# Shaping a minibinder against a response regulatory domain

The target is a response regulatory domain-containing protein from Caulobacterales.

Target sequence: MKPPSKVMIVEDEALVAMMVEDMLGDLGCEVAGSFGAVDDALAWLDSGQPAPDGAVLDVNIGGEMVFPVAEALREQGVPFVFATGYGDLPRRGFENVEVLAKPINVGALRQAIDKFRAG

Starting binder: QEKDHTLLGVERGEEPGSLILRPRNVETGRVIKVQLFATRTIKQLDPKTGRVLKTYRLSNRDVDLIADAVEELAGGEYADVLDELRRNR

Predicted structure:
Amino acid sequence: MKPPSKVMIVEDEALVAMMVEDMLGDLGCEVAGSFGAVDDALAWLDSGQPAPDGAVLDVNIGGEMVFPVAEALREQGVPFVFATGYGDLPRRGFENVEVLAKPINVGALRQAIDKFRAG
Amino acid sequence: QEKDHTLLGVERGEEPGSLILRPRNVETGRVIKVQLFATRTIKQLDPKTGRVLKTYRLSNRDVDLIADAVEELAGGEYADVLDELRRNR
Repeated sequence: MKPPSKVMIVEDEALVAMMVEDMLGDLGCEVAGSFGAVDDALAWLDSGQPAPDGAVLDVNIGGEMVFPVAEALREQGVPFVFATGYGDLPRRGFENVEVLAKPINVGALRQAIDKFRAG
Repeated sequence: QEKDHTLLGVERGEEPGSLILRPRNVETGRVIKVQLFATRTIKQLDPKTGRVLKTYRLSNRDVDLIADAVEELAGGEYADVLDELRRNR
């Protein structure tokens, strides 16, 4: 039996983060870390811990864009998807990254997570 | 933002300066139980045992969104907690 995927979350709304974690648990995943700020997520990625198996990144985190975290994940070879409302599309350098519409559908999340292991 | 969850209930928690909230995930229909503290902490509780599953700190945005949702549901009933929550920014 494979170990569960360890998924990082970046989301600035605590209740939304809780609900994403609940959905990941339903999908058999572990939460590697949950961060409400870009700097906290970056510090965690640079802390020497094993890299997560994948990440779900809200594009706009309290007025900051998540793209520095996406760049750090790309550098570490970690797959990820964006979560966003309409109009907050990934820009320069991230055009090929999958985007999940909020509120996040559990089926769409499952499909994204399945791709983390394939890719 | 309100599309991710709907607040189904608010009641006073056992600890002073705390509220129990029951947000519902609009996609799954699942209701979670959380304890909000005026000191800007929110704890996810196991609905069966009451044990703390996880603790989060609240951002300024969290405070605004949660306070507005509580006021929409319950009016001014919890103003004492919400006023302190806002002051602790």

All structures and binding outcomes here are computer predictions, not measurements.

## The binder's helix and neighbouring strands

Step 1 changes the binder from R to L at position 24, S to R at position 59 and D to Y at position 62. The variant scores far below the start, which remains the working design. Of the original residues, only D62 makes substantial contact, resting against target E13 and A14 and hydrogen bonding to the A14 backbone. The model cannot place the variant reliably, and no single mutation can be blamed.

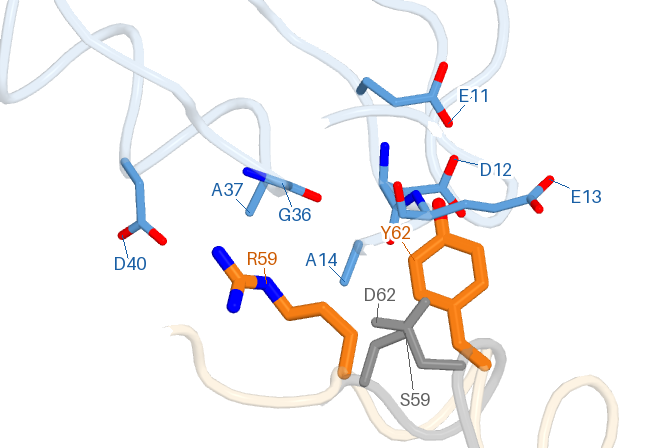
D to Y at position 62 and S to R at position 59, overlaid on the earlier pose near target D12, E13 and A14, with old side chains gray, new ones orange and target residues blue. Throughout, dashed lines are the polar contacts of just the one model drawn; the description keeps to bonds found in a majority of the models.

Step 2, I to L at position 42 with D to N at position 62, scores about level with the working design and is not kept. Leucine preserves the contact with target M18, while asparagine hydrogen bonds to the backbone of target D12 and A14. This suggests that position 62 can do without a negative charge.

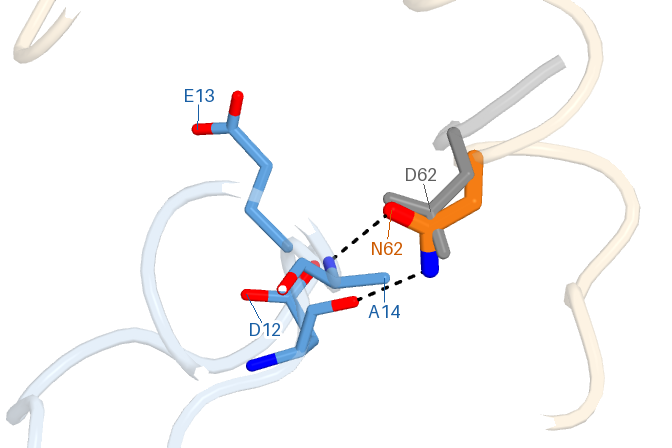
D to N at position 62, beside target D12, E13 and A14.

Step 3 combines K to V at position 3, P to W at position 23 and V to F at position 34. By the model, binding is about as likely as before, so the start stays. Valine reaches target V16 and M19, and phenylalanine adds target L15, but tryptophan only grazes M19. Losses may offset the gains: binder H5 leaves target L15, and binder E27 loses its hydrogen bond to target N105.

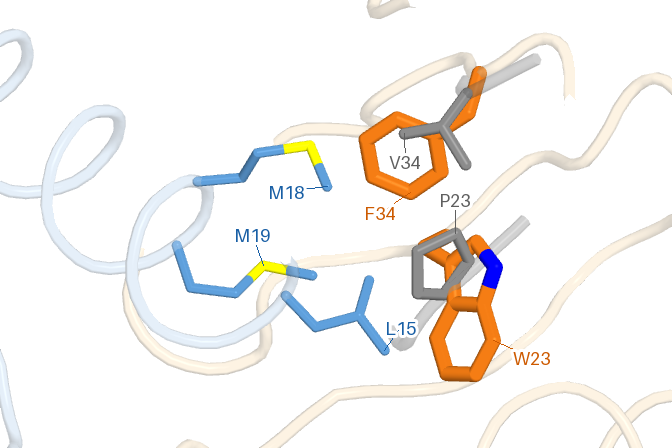
V to F at position 34 and P to W at position 23, with target L15, M18 and M19.

Step 4 tests D to Y at position 62 alone. It scores below the working design, with no dependable bound arrangement. A bulky ring probably cannot reproduce aspartate's close approach to the target backbone. The larger drop in step 1 suggests that its other mutations added to the harm.

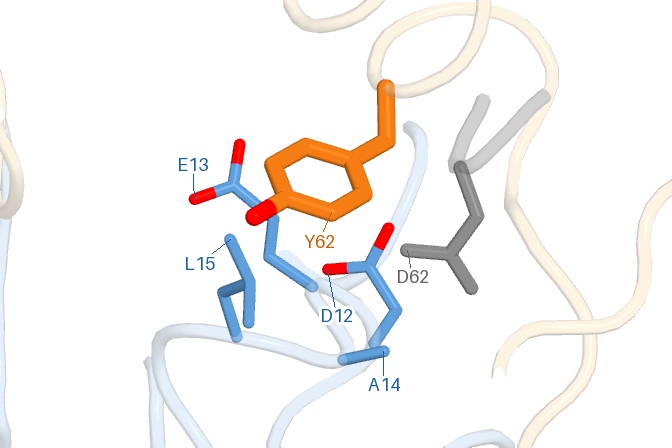
D to Y at position 62, near target residues D12 to L15.

Step 5 pairs D to P at position 4 with I to V at position 66. The score hardly moves, and neither is retained. Proline keeps the contacts with target V16 and P103 and adds M19, whereas the shorter valine nearly loses target L15. A gain and a loss may be cancelling.

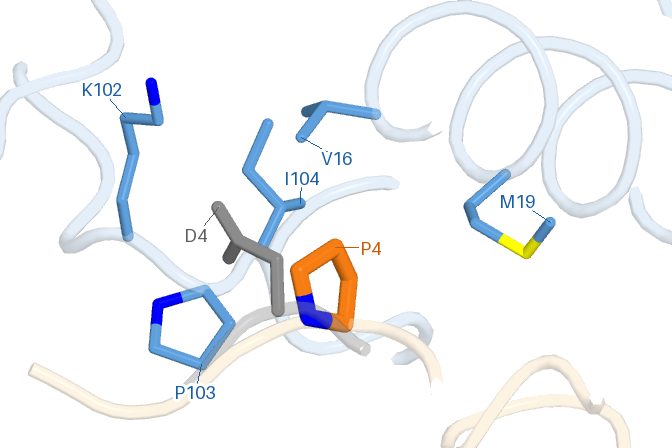
D to P at position 4, among target V16, M19 and P103.

Step 6 makes N to K at position 25 and I to N at position 66, and the model finds binding far less likely. The old residues lie against target M19 and L15, respectively; the new ones cannot be placed with confidence. Charged and polar groups plausibly suit this greasy surface poorly, since burying them strips away their water.

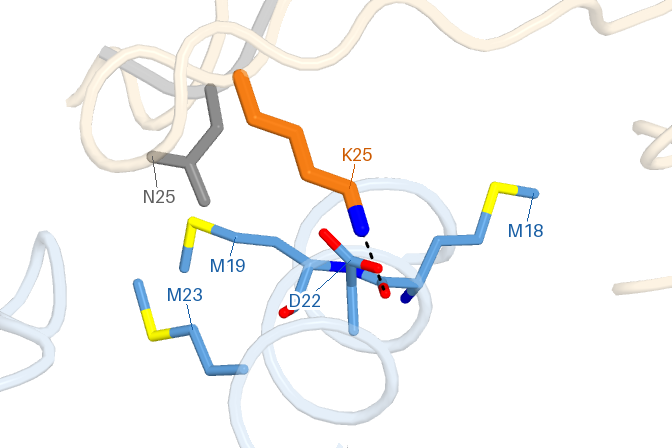
N to K at position 25, facing target M18, M19, D22 and M23.

## The binder's sheet and the target's methionines

Step 7 brings N to F at position 25, E to Q at position 27 and R to K at position 57. This variant scores above the start and becomes the working design. On the second strand, phenylalanine spans target M18, M19 and D22, where asparagine met only M19. In the following loop, glutamine keeps the hydrogen bond to target N105 and adds contacts with target M23, P103 and I104. Lysine merely brushes target A14. Aromatic rings pack well against methionine, which may explain the gain, but the mutations are not separated here.

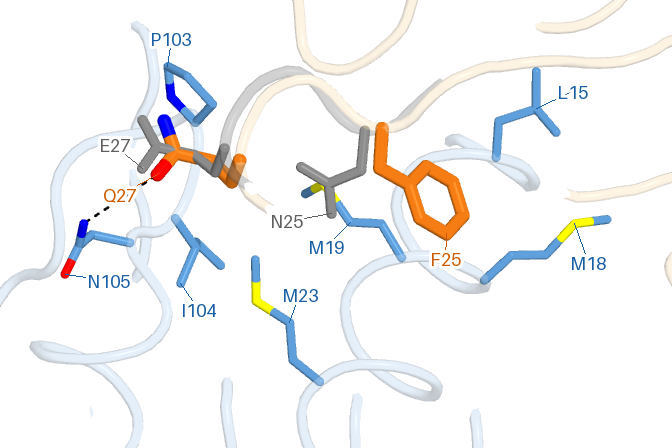
E to Q at position 27 and N to F at position 25, with target M18, M19, M23 and N105.

Step 8 introduces D to T at position 4 and P to M at position 23. By the model, the result is far more likely to bind, and both are carried forward. Threonine still meets target V16 and M19 but removes a negative charge near target E13. Methionine settles against target L15, which proline scarcely reached. Less repulsion, fuller hydrophobic packing or both could be responsible.

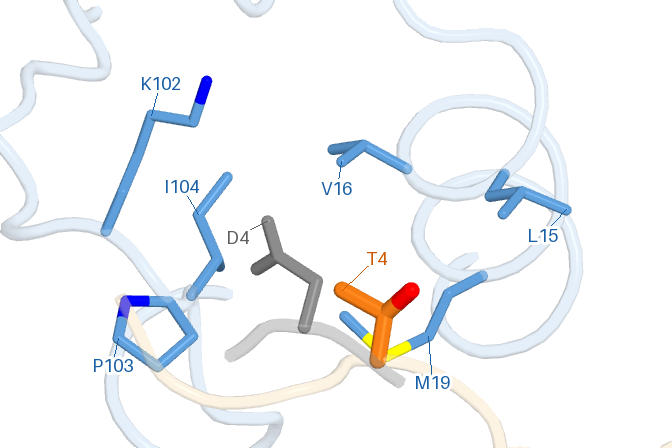
D to T at position 4, near target V16, M19 and P103.

## The binder's loops and the start of the target helix

Step 9, L to N at position 58, scores far below the working design. The contacts do not explain this: either loop residue only skims target A14, and binder H5 even gains a hydrogen bond to the target L15 backbone. Perhaps leucine supports the binder's own fold just before its helix.

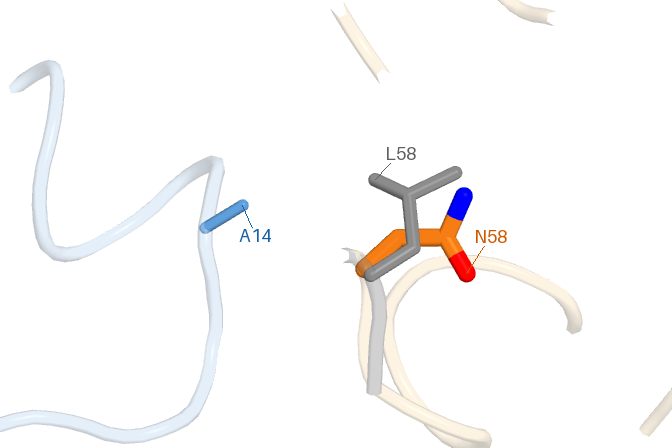
L to N at position 58, beside target A14.

Step 10 changes T to M at position 4, T to H at position 28 and D to R at position 62. Binding becomes far less likely, by the model, and no trustworthy pose emerges. In the working design, T4 covers target V16 and M19, T28 hydrogen bonds to target D22, and D62 bonds to the backbone of target A14 and L15. Backbone NH groups at the start of a helix favor acceptors, so arginine is a plausible mismatch, though the other mutations may contribute.

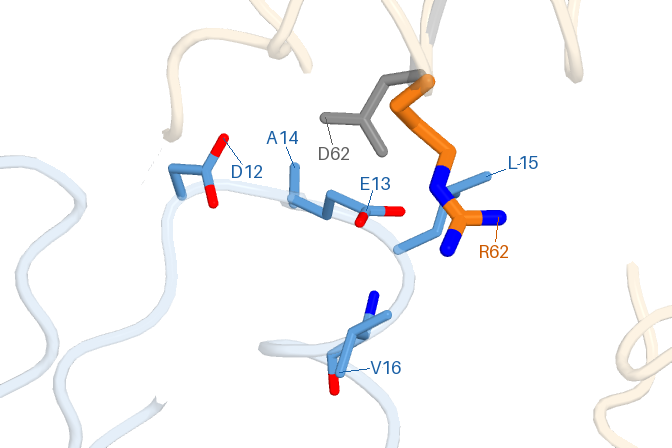
D to R at position 62, overlaid on the earlier pose near target E13, A14 and L15.

Step 11, G to D at position 50, leaves the score essentially unchanged and is not adopted. Neither residue makes lasting contact with the target from this loop.

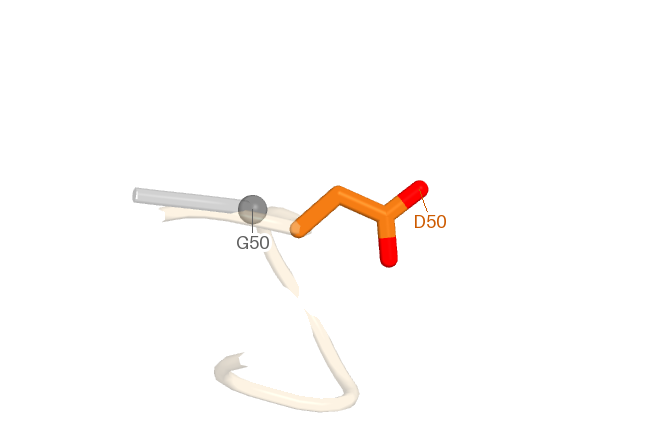
G to D at position 50, with no target residue close enough to draw.

Step 12 changes E to M at position 2. It scores above the working design and replaces it. Glutamate lay against target P103, whereas methionine meets target L15. Binder T4 also reaches that leucine as binder M23 leaves it, and binder T28 gains packing against target D22 and D26. A flexible hydrophobic side chain probably helps cover the leucine, although these other shifts may matter too.

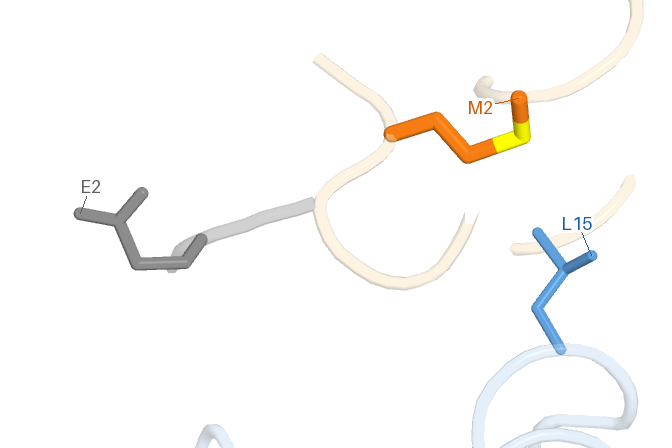
E to M at position 2, beside target L15, with the old binder overlaid on the new pose.

## Along the target helix

Step 13 combines F to Q at position 25 with D to E at position 62, and the model rates binding less likely. Glutamine hydrogen bonds to target D22 but gives up target M18. Glutamate keeps the backbone hydrogen bonds, while binder M2 and T4 slip off target L15. Reduced hydrophobic packing is a reasonable explanation, but either mutation could cause the drop.

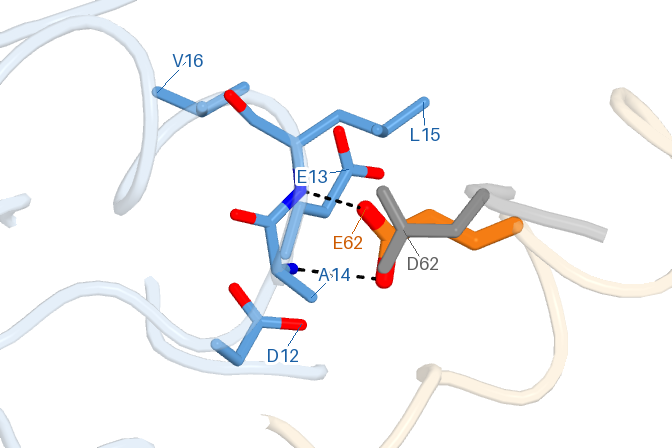
D to E at position 62, near target E13, A14 and L15.

In step 14, D to I at position 62 and I to W at position 66 put the score far below the working design's. Isoleucine touches target E13, but its side chain cannot hydrogen bond to the backbone of target A14 and L15. Tryptophan still contacts target L15, while binder M2 and T4 lose it. Both the missing bonds and the extra bulk may hurt.

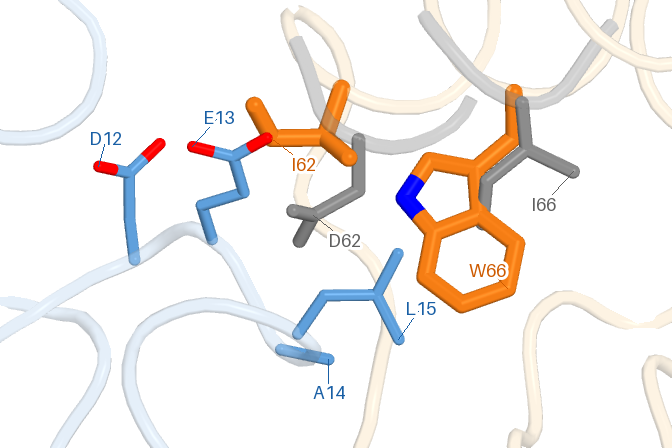
D to I at position 62 and I to W at position 66, near target E13, A14 and L15, with the old binder overlaid on the new pose.

Step 15 makes F to W at position 25, K to R at position 57 and L to V at position 65. Together they score below the working design. Tryptophan adds target L15 to the ring's contacts, but valine barely reaches L15 where leucine packed against it, and binder M2 and T4 lose it too. Position 57 stays peripheral. The larger ring apparently does not make up for the packing lost elsewhere.

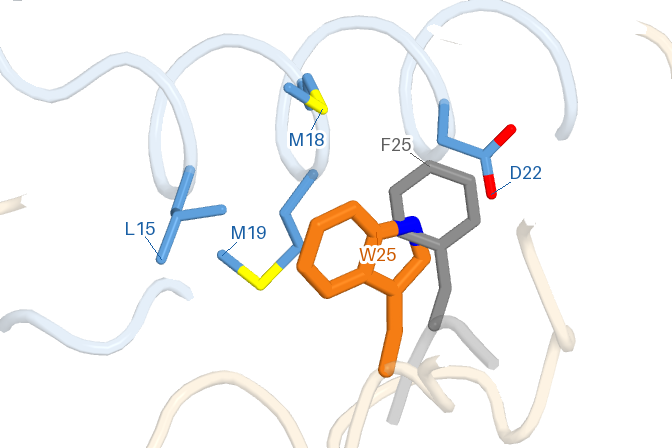
F to W at position 25, against target L15, M18, M19 and D22.

Step 16 pairs Q to G at position 44 with K to R at position 54. The model finds binding about equally likely, and the working design stands. Glycine gives up only a marginal contact with target M18. Arginine preserves the salt bridge to target E21 and extends to target V31 and S34, suggesting that either positive residue serves.

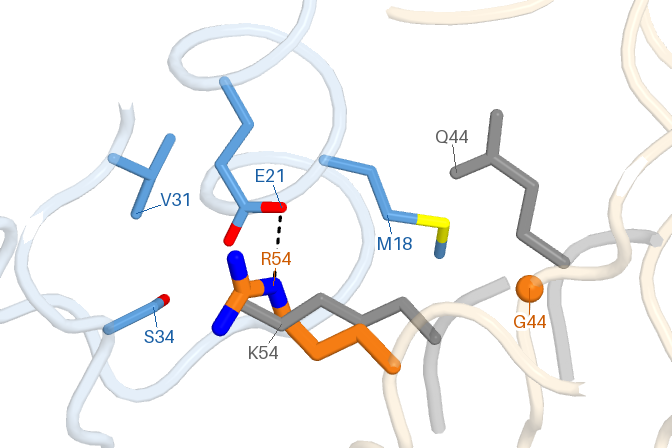
K to R at position 54 and Q to G at position 44, with target M18, E21, V31 and S34.

Step 17 changes F to N at position 25, D to E at position 62 and L to M at position 65. This design is less likely to bind, by the model. Asparagine trades packing against target M18 and D22 for a hydrogen bond to D22, glutamate retains the backbone bonds, and methionine loses target L15. As in step 13, the ring's removal is confounded with the longer acid.

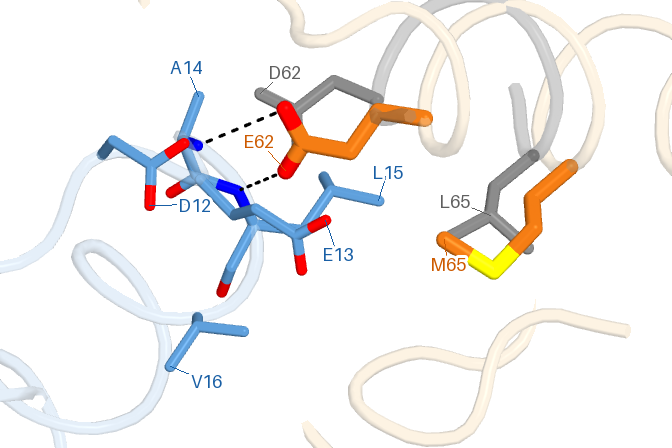
D to E at position 62 and L to M at position 65, near target E13, A14 and L15.

Step 18, F to Y at position 25, scores on a par with the working design, so phenylalanine stays. Both rings cover target M18, M19 and D22, though with tyrosine binder T28 loses its packing. The hydroxyl seems to offer no net benefit.

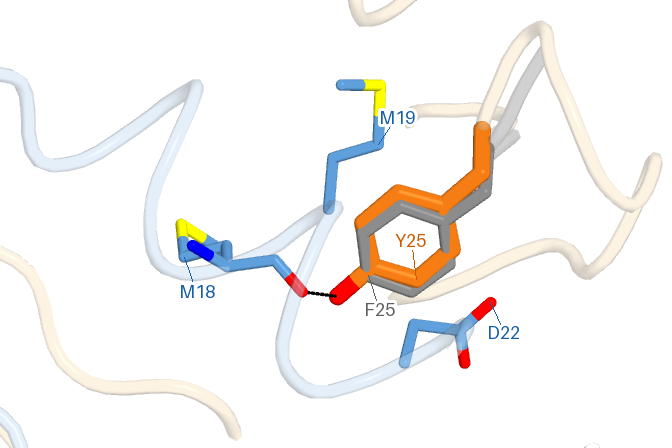
F to Y at position 25, against target M18, M19 and D22.

## The whole interface

The best design comes from step 12 and scores far above the start, with a confidently predicted interface. It carries the mutations of steps 7, 8 and 12.

Final binder: QMKTHTLLGVERGEEPGSLILRMRFVQTGRVIKVQLFATRTIKQLDPKTGRVLKTYKLSNRDVDLIADAVEELAGGEYADVLDELRRNR

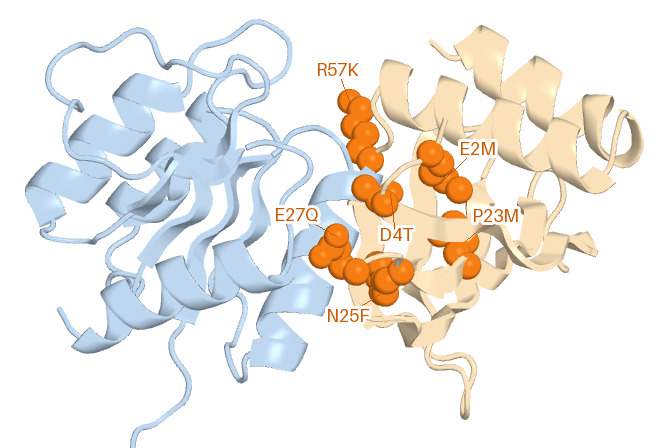
The final complex, with the target pale blue, the binder pale orange and side chains that differ from the start as orange spheres.

The predictions favor hydrophobic cover for target L15, V16, M18 and M19. Binder M2, T4, H5, L65 and I66 surround target L15, binder I42 and Y56 meet target M18, and phenylalanine or tyrosine at position 25 spans both methionines. Threonine at position 4 and methionine at position 23 are favored as a pair.

Around this patch, the model prefers a short hydrogen bond acceptor, aspartate or asparagine, at position 62 for the start of the target helix. Lysine or arginine at position 54 pairs with target E21, binder T28 and R30 engage target D22, and binder Q27 reaches the target V106 backbone.

The predictions argue directly against tyrosine at position 62 and asparagine at position 58. From combined mutations, they also caution against other long or nonpolar residues at position 62, replacing the ring at position 25 with a polar side chain, and disturbing the packing around target L15.